Target, a bacterial HicB family antitoxin of a type II toxin-antitoxin system: MNTKYEIVVYWSEGDGCFLAEVPELPKLITDGATRVEALRNAETMIEAYLQTANEAGWSVPEPCGRLAFA

Starting nanobody: QVQLQESGGGSVQAGGSLTLSCAASGYTDNIFQMGWFRQAPGKENEGVAAIFPGNGDTTYADSVKGRFTISRDNAKDTVYLRMNSLKPEDTAIYYCASIVLNRRGIRIPLYWGQGTQVTVSS

Backbone model:
């Protein structure tokens, strides 16, 4: 499985925590008290999502990388 | 928790059409991907079609492309599988399924219904 998705980590004033979003997997977002925690949670969620989609036999979006940002 | 209820299965002659429905209930706001897989007698499960509610993107197995169409109600709680040009090899139990995410989630459960039988006779 290709897991080379971009992960964007930033502080959210509204949530009072760091968020980690995966732009190439819309609405796949995690949080953490630290940047590292948010990032690790995102990596875990990506792997878990891909495994679950594989169980269903469904195709997943291909990583397209930096083309989503200027 | 998400509950899924399929309907619309039945028997049809080869070349015919059927439309399956799947109503989702419970905490449906977190559904990331929803669609169908099927299990034919003596065969492994096969993914059929799926849709991402967030952007409307759809995917299809090669075996059904051009014949099946997945769509979603504007209320976003029901998906449909329109099956045209049915073949005997499409005979299977069809399961509606959903992948649910949450922001704290290290668990990404796959939910599915009880299945609906589709039988295509030659």
């Amino acid at each position: 499985m290709n897991t080379k998705y971009e992960i964007v980590v930033y502080w959210s004033e509204g949530d009072g925590c760091f968020l980690a979003e995966v732009p190439e997997l819309p609405k796949l977002i995690t949080d953490g008290a630290t940047r590292v925690e948010a990032l690790r949670n995102a990596e875990t969620m990506i792997e878990a999502y891909l495994q679950t989609a594989n169980e269903a036999g469904w195709s997943v979006p291909e990583p397209c990388g930096r083309l989503a940002f200027a | 928790q998400v509950q899924l209820q399929e309907s619309g299965g039945g028997s049809v002659q080869a070349g015919g059409s059927l439309t399956l429905s799947c109503a989702a209930s419970g905490y449906t706001d977190n559904i990331f991907q929803m669609g169908w897989f099927r299990q034919a007698p003596g065969k492994e499960n096969e993914g059929v079609a799926a849709i991402f509610p967030g952007n409307g993107d759809t995917t299809y197995a090669d075996s059904v492309k051009g014949r099946f169409t997945i769509s979603r109600d504007n209320a976003k709680d029901t998906v449909y599988l329109r099956m045209n040009s049915l073949k005997p090899e499409d005979t299977a139990i069809y399961y509606c399924a959903s992948i649910v995410l949450n922001r704290r989630g290290i668990r990404i459960p796959l939910y599915w219904g009880q299945g609906t039988q589709v039988t295509v006779s030659s």

The site comprises the target's helical stretch from Asn41 to Ala56, the Leu25–Leu28 loop with the adjoining strand residue Ile29, and the Gly57–Pro61 loop. Numbering is sequential along each chain and follows no antibody scheme. All structures and binding effects here are computed, not measured.

Every mutation is in the nanobody. Each mutant is compared with the parent sequence, the best design so far, and its mutations carry forward only if it becomes the new parent.

## Mutant 1

Gly35→Ile/Ile99→Asn/Ile108→Thr is expected to be a much weaker binder. No reliable pose emerges. In the parent, CDR1's Gly35 grazes target Trp58, while CDR3's Ile99 and Ile108 together cover target Met45, Ala48, Tyr49, Thr52, Ala53 and Trp58. Added bulk at 35 or polarity against this largely hydrophobic surface could be responsible.

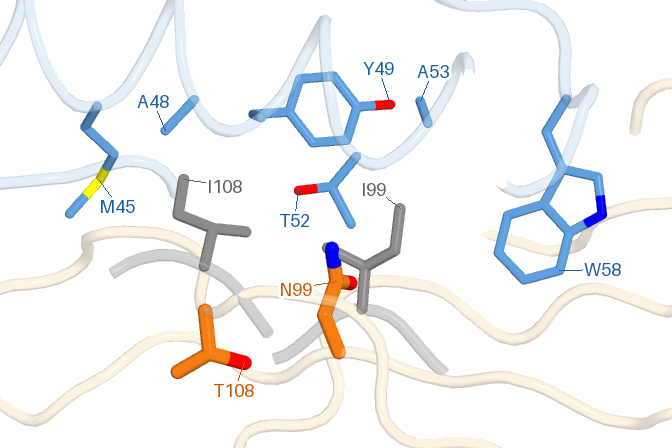
Ile108→Thr and Ile99→Asn overlaid on the parent pose near target Met45, Tyr49 and Trp58, with old side chains gray, new ones orange and target residues blue. These views use one predicted model apiece and draw its polar contacts as dashes; only those that persist from model to model count as bonds in the text.

## Mutant 2

Ile99→Thr is expected to weaken binding. Isoleucine packs against target Tyr49, Thr52, Ala53 and Trp58, whereas threonine keeps only Thr52. The shorter, polar side chain probably fills this hydrophobic space poorly.

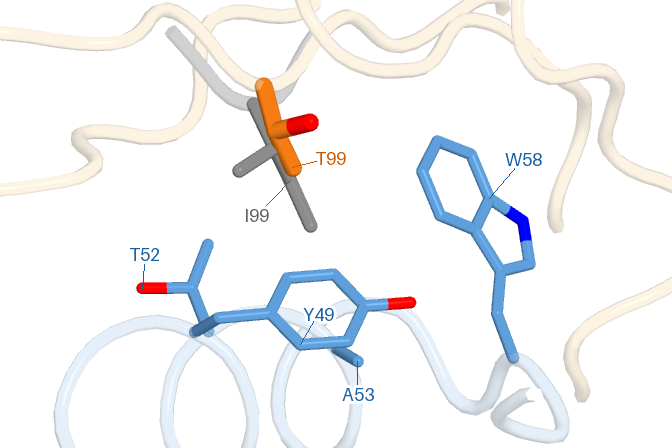
Ile99→Thr with target Tyr49, Thr52, Ala53 and Trp58.

## Mutant 3

With Gln33→Glu/Asn102→Asp, a much weaker binder is expected. The complex cannot be placed with confidence. The parent's Gln33, in CDR1, hydrogen-bonds to target Tyr49 and rests against Trp58, while CDR3's Asn102 only brushes target Met45. Burying a charge at 33 is a plausible cause, though the pair is not separated.

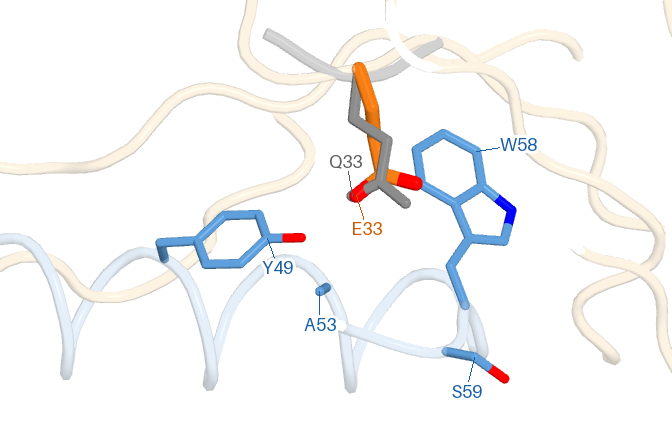
Gln33→Glu overlaid on the parent pose near target Tyr49 and Trp58.

## Mutant 4

Ile99→Val is expected to give a weaker binder. Valine retains target Tyr49, Thr52 and Trp58 but loses Ala53. New contacts, from binder Phe37 to target Ala56 and between the backbones of binder Gly47 and target Gly57, do not compensate. Alongside the threonine result, this suggests that reach matters at 99 as well as hydrophobicity.

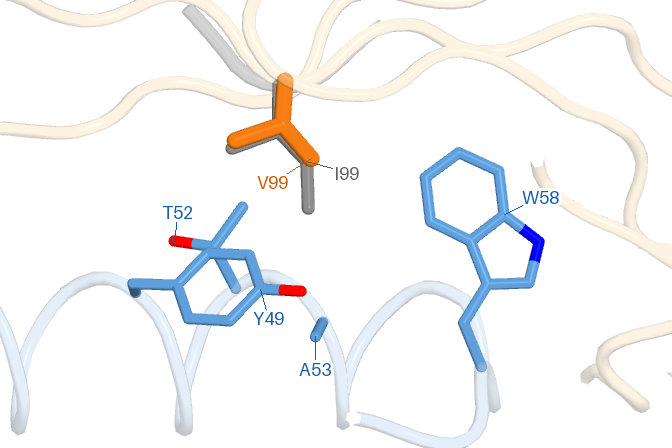
Ile99→Val with target Tyr49, Thr52, Ala53 and Trp58.

## Mutant 5

Phe52→Leu/Ile106→Val is expected to bind about as well as the parent. Position 52 in CDR2 still meets target Pro61, position 106 in CDR3 still meets target Thr44, and binder Leu110 adds target Trp58. Smaller hydrophobic side chains appear sufficient for both contacts.

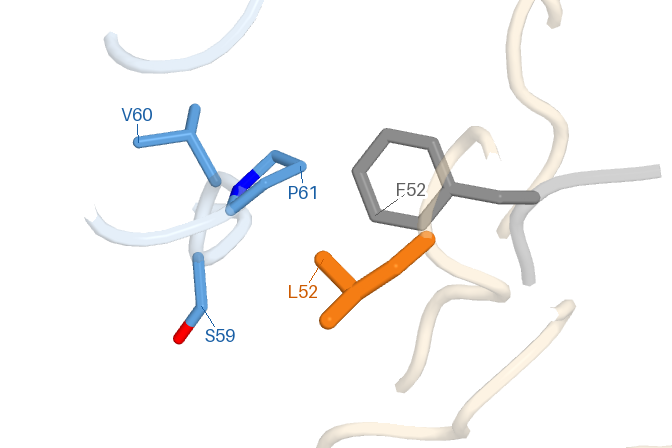
Phe52→Leu near target Ser59, Val60 and Pro61, with the parent overlaid on the mutant pose.

## Mutant 6

Ala50→Pro makes for a much weaker expected binder. The parent's Ala50, in CDR2, sits against target Trp58, and the mutant has no dependable pose. Proline lacks a backbone NH and restricts the chain, so it may distort the surface that receives the tryptophan.

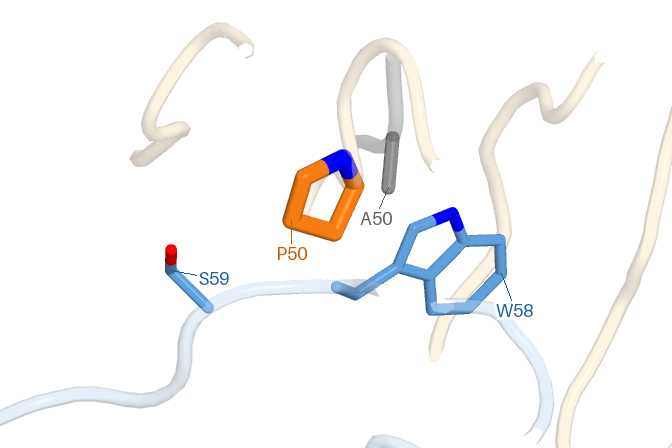
Ala50→Pro with target Trp58 and Ser59.

## Mutant 7

For Ile99→Tyr/Arg103→Phe, the expectation is much weaker binding. No convincing complex forms in the model. Tyrosine may be too large for Ile99's space between target Tyr49 and Trp58. In CDR3, phenylalanine also cannot reproduce Arg103's salt bridge to target Asp15, although it might replace its packing on Ile29. Either mutation could account for the loss.

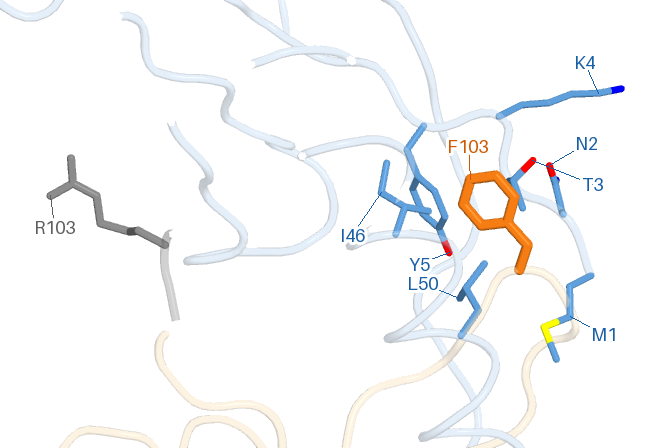
Arg103→Phe overlaid on the parent pose, with target Met1–Tyr5, Ile46 and Leu50.

## Mutant 8

Gln33→Lys/Ile99→Pro is expected to bind far more weakly. Its pose is unresolved. Both parent residues touch target Tyr49 and Trp58. Lysine would bring a charge to this aromatic patch, while proline would shorten the side chain at 99 and constrain CDR3.

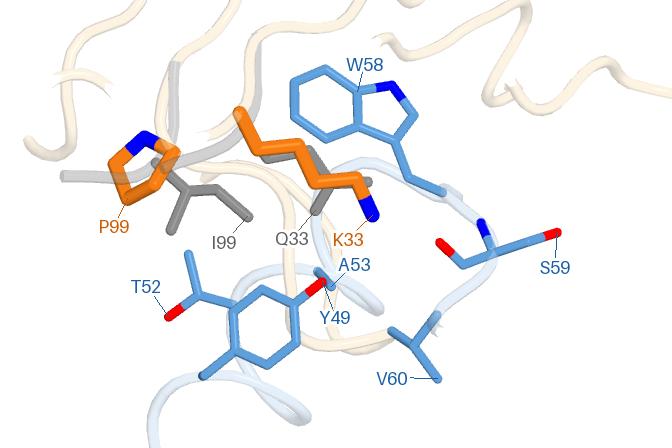
Ile99→Pro and Gln33→Lys overlaid on the parent pose near target Tyr49, Thr52 and Trp58.

## Mutant 9

Phe32→Leu/Arg103→Tyr/Ile108→Trp yields a weaker expected binder. In CDR1, Leu32 keeps target Leu25 and Tyr49 but loses Pro26, Lys27 and Leu28. Tyr103 trades target Asp15 and Ile29 for Met45. Trp108 preserves the isoleucine's contacts and adds a hydrogen bond to the target Met45 backbone.

Elsewhere, binder Asp29 gains a backbone hydrogen bond with target Lys27, and binder Phe52 reaches target Leu25 and Tyr49. Reduced loop coverage at 32 may outweigh these gains, but no mutation is isolated.

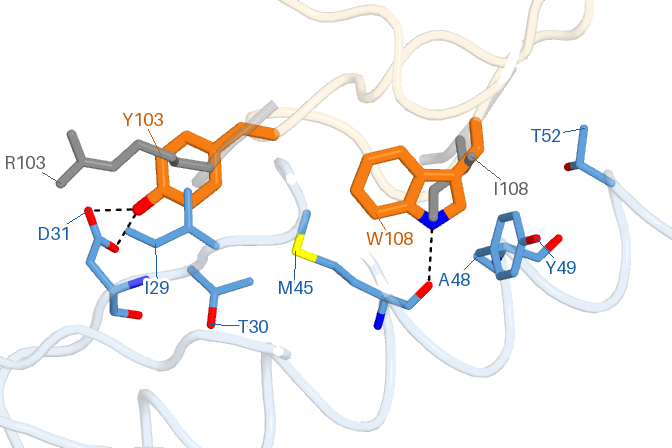
Ile108→Trp and Arg103→Tyr with target Ile29, Met45, Ala48 and Tyr49.

## Mutant 10

Ile108→Leu is expected to be a stronger binder. It becomes the parent sequence. Like isoleucine, leucine packs on target Met45, Ala48 and Tyr49 and keeps a backbone hydrogen bond with Thr52.

The differences lie elsewhere. Binder Phe52 gains target Tyr49, and binder Ile106 gains target Asn41 and Met45. Binder Phe32, Leu101 and Arg103 lose target Pro26, Leu28 and the Asp15 salt bridge, respectively. Leucine's different branching may let CDR3 settle better along the helix.

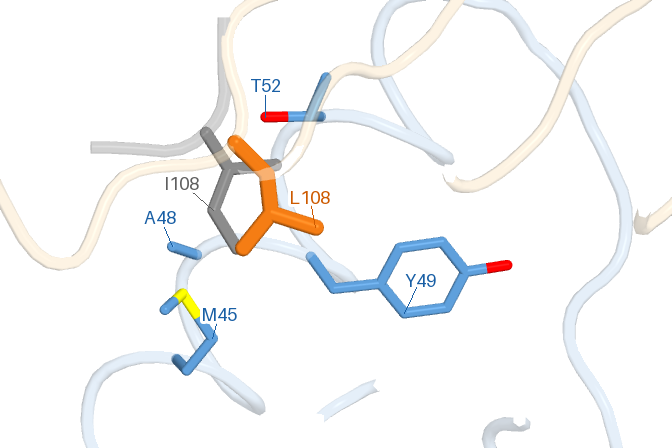
Ile108→Leu with target Met45, Ala48, Tyr49 and Thr52.

## Mutant 11

Asp57→Glu/Leu108→Val is expected to strengthen binding. Both mutations carry forward. Position 57, in CDR2, has no persistent target contact before or after. Val108 gives up target Met45 but holds Ala48, Tyr49 and the Thr52 hydrogen bond.

Binder Phe32 and Leu101 recover target Pro26 and Leu28, and binder Arg103 meets target Asp31, while binder Phe52 leaves target Tyr49. A compact residue at 108 may allow helix and loop to be engaged together, though Glu57 could also contribute.

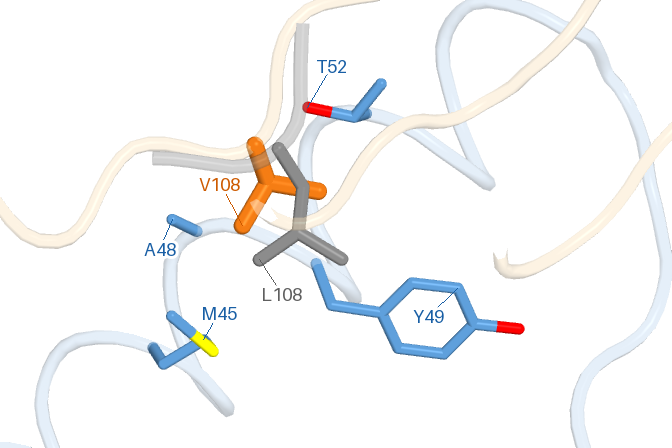
Leu108→Val with target Met45, Ala48, Tyr49 and Thr52.

## Mutant 12

Phe52→Arg/Gly54→Pro is expected to be a far weaker binder. No trustworthy pose results. In the parent's CDR2, Phe52 lies against target Pro61 and Gly54 skims target Lys27. Arginine puts a charge into a nonpolar contact, and proline may prevent a turn that glycine allows.

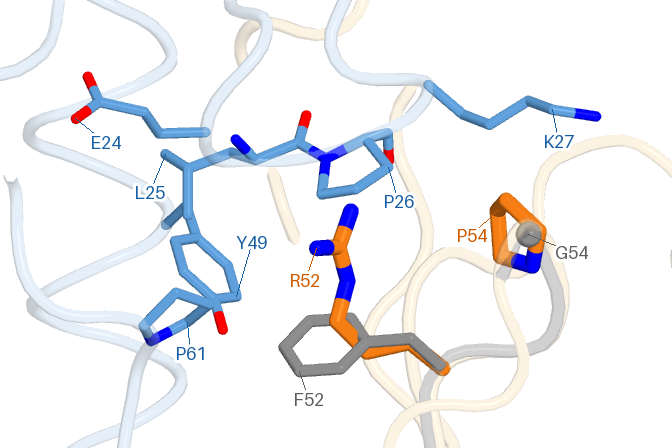
Phe52→Arg and Gly54→Pro overlaid on the parent pose near target Pro26, Lys27 and Pro61.

## Mutant 13

From Gly35→Ile alone, much weaker binding is expected. The model finds no secure pose. Glycine makes only slight contact with target Trp58, but having no side chain probably leaves room for the indole ring. This mutation could by itself explain mutant 1.

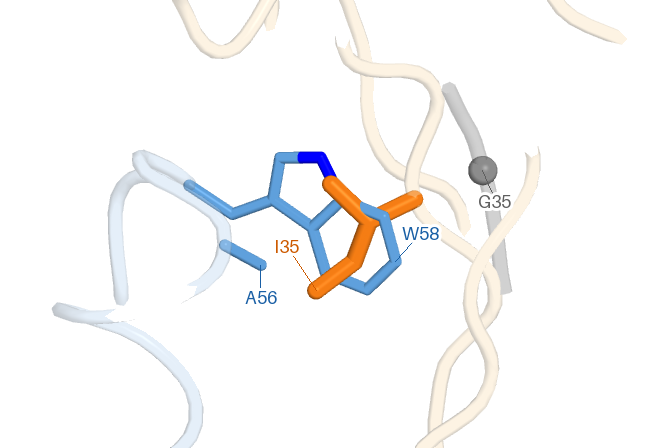
Gly35→Ile overlaid on the parent pose near target Ala56 and Trp58.

## Mutant 14

Pro53→Val/Asn102→Asp/Ile106→Val gives a stronger expected binder. It becomes the new parent. Position 53, in CDR2, still has no lasting target contact, Asp102 still only brushes target Met45, and Val106 keeps target Asn41, Thr44 and Met45.

Binder Phe52 gains target Pro26 and Tyr49, and binder Arg103 moves from target Asp31 to Ile29. Removing the neighboring proline may free Phe52, but the credit cannot be assigned. Tolerance of Asp102 here points to Glu33 as the likelier problem in mutant 3.

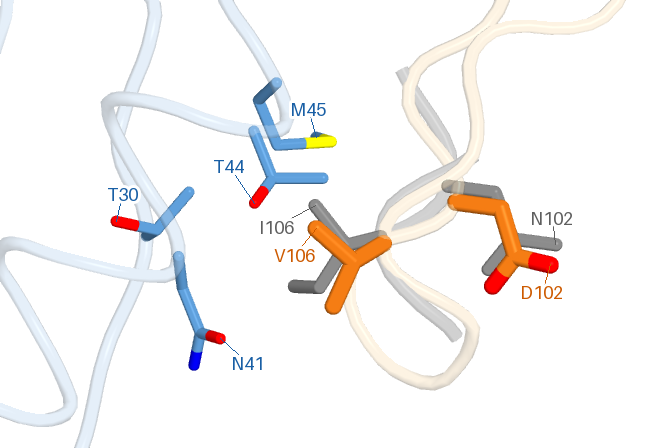
Ile106→Val and Asn102→Asp with target Asn41, Thr44 and Met45.

## Mutant 15

Val100→Thr/Arg107→Ser is expected to be a weaker binder. In CDR3, position 100 remains without a steady target partner and 107 still only grazes target Met45. The contacts do not explain the decline.

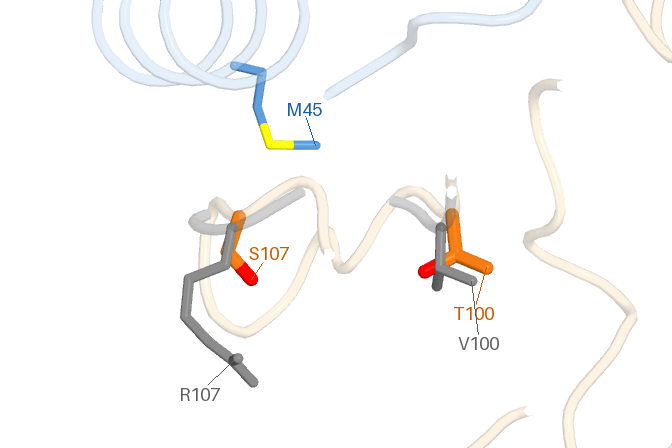
Arg107→Ser and Val100→Thr with target Met45.

## Mutant 16

Pro109→Asp leaves expected binding essentially unchanged. The parent is retained. Either residue at this CDR3 position makes only marginal contact with target Thr52. Binder Val108 loses its backbone hydrogen bond to that threonine, with no evident cost.

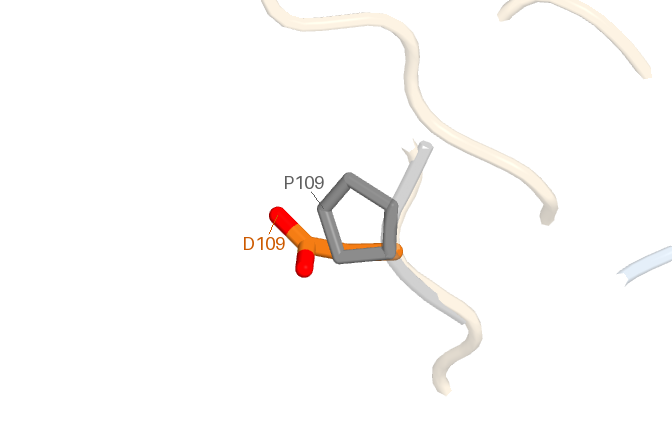
Pro109→Asp, with no target residue close enough to be drawn.

## The resulting design

Mutant 14 is the best overall, with a confidently predicted interface, and is expected to be a much stronger binder than the starting nanobody. It carries Pro53→Val/Asp57→Glu/Asn102→Asp/Ile106→Val/Ile108→Val.

Final sequence: QVQLQESGGGSVQAGGSLTLSCAASGYTDNIFQMGWFRQAPGKENEGVAAIFVGNGETTYADSVKGRFTISRDNAKDTVYLRMNSLKPEDTAIYYCASIVLDRRGVRVPLYWGQGTQVTVSS

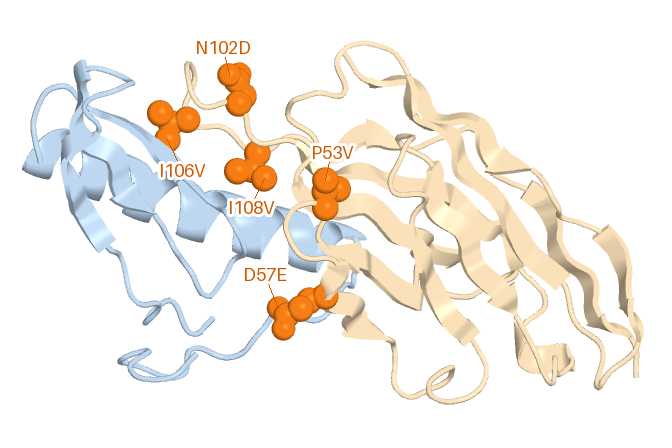
The final complex, with the target pale blue, the binder pale orange and side chains that differ from the start as orange spheres.

## What the target wants

The predictions favor a close, largely hydrophobic fit around target Tyr49 and Trp58. On the binder, they favor isoleucine at 99 over valine or threonine, and neutral Gln33 hydrogen-bonding to the tyrosine. Small Gly35, Ala50 and Ala97 surround the tryptophan, which also has a backbone hydrogen bond with binder Trp36.

Along the target helix, the models favor aliphatic binder residues: valine or leucine at 108, valine or isoleucine at 106, and Leu110. Binder Phe32 covers the target's Leu25–Leu28 loop, and a hydrophobic residue at binder position 52 meets target Pro61. Binder Leu101 and Arg103 engage target Leu28 and Ile29, while the salt bridge to target Asp15 appears dispensable.

The predictions argue against bulk at binder position 35, proline at 50 and shorter side chains at 99. Charge at 33 or 52, proline at 54 or 99, tyrosine at 99, and replacing Val100 and Arg107 also look unfavorable, though each was tested only in combination.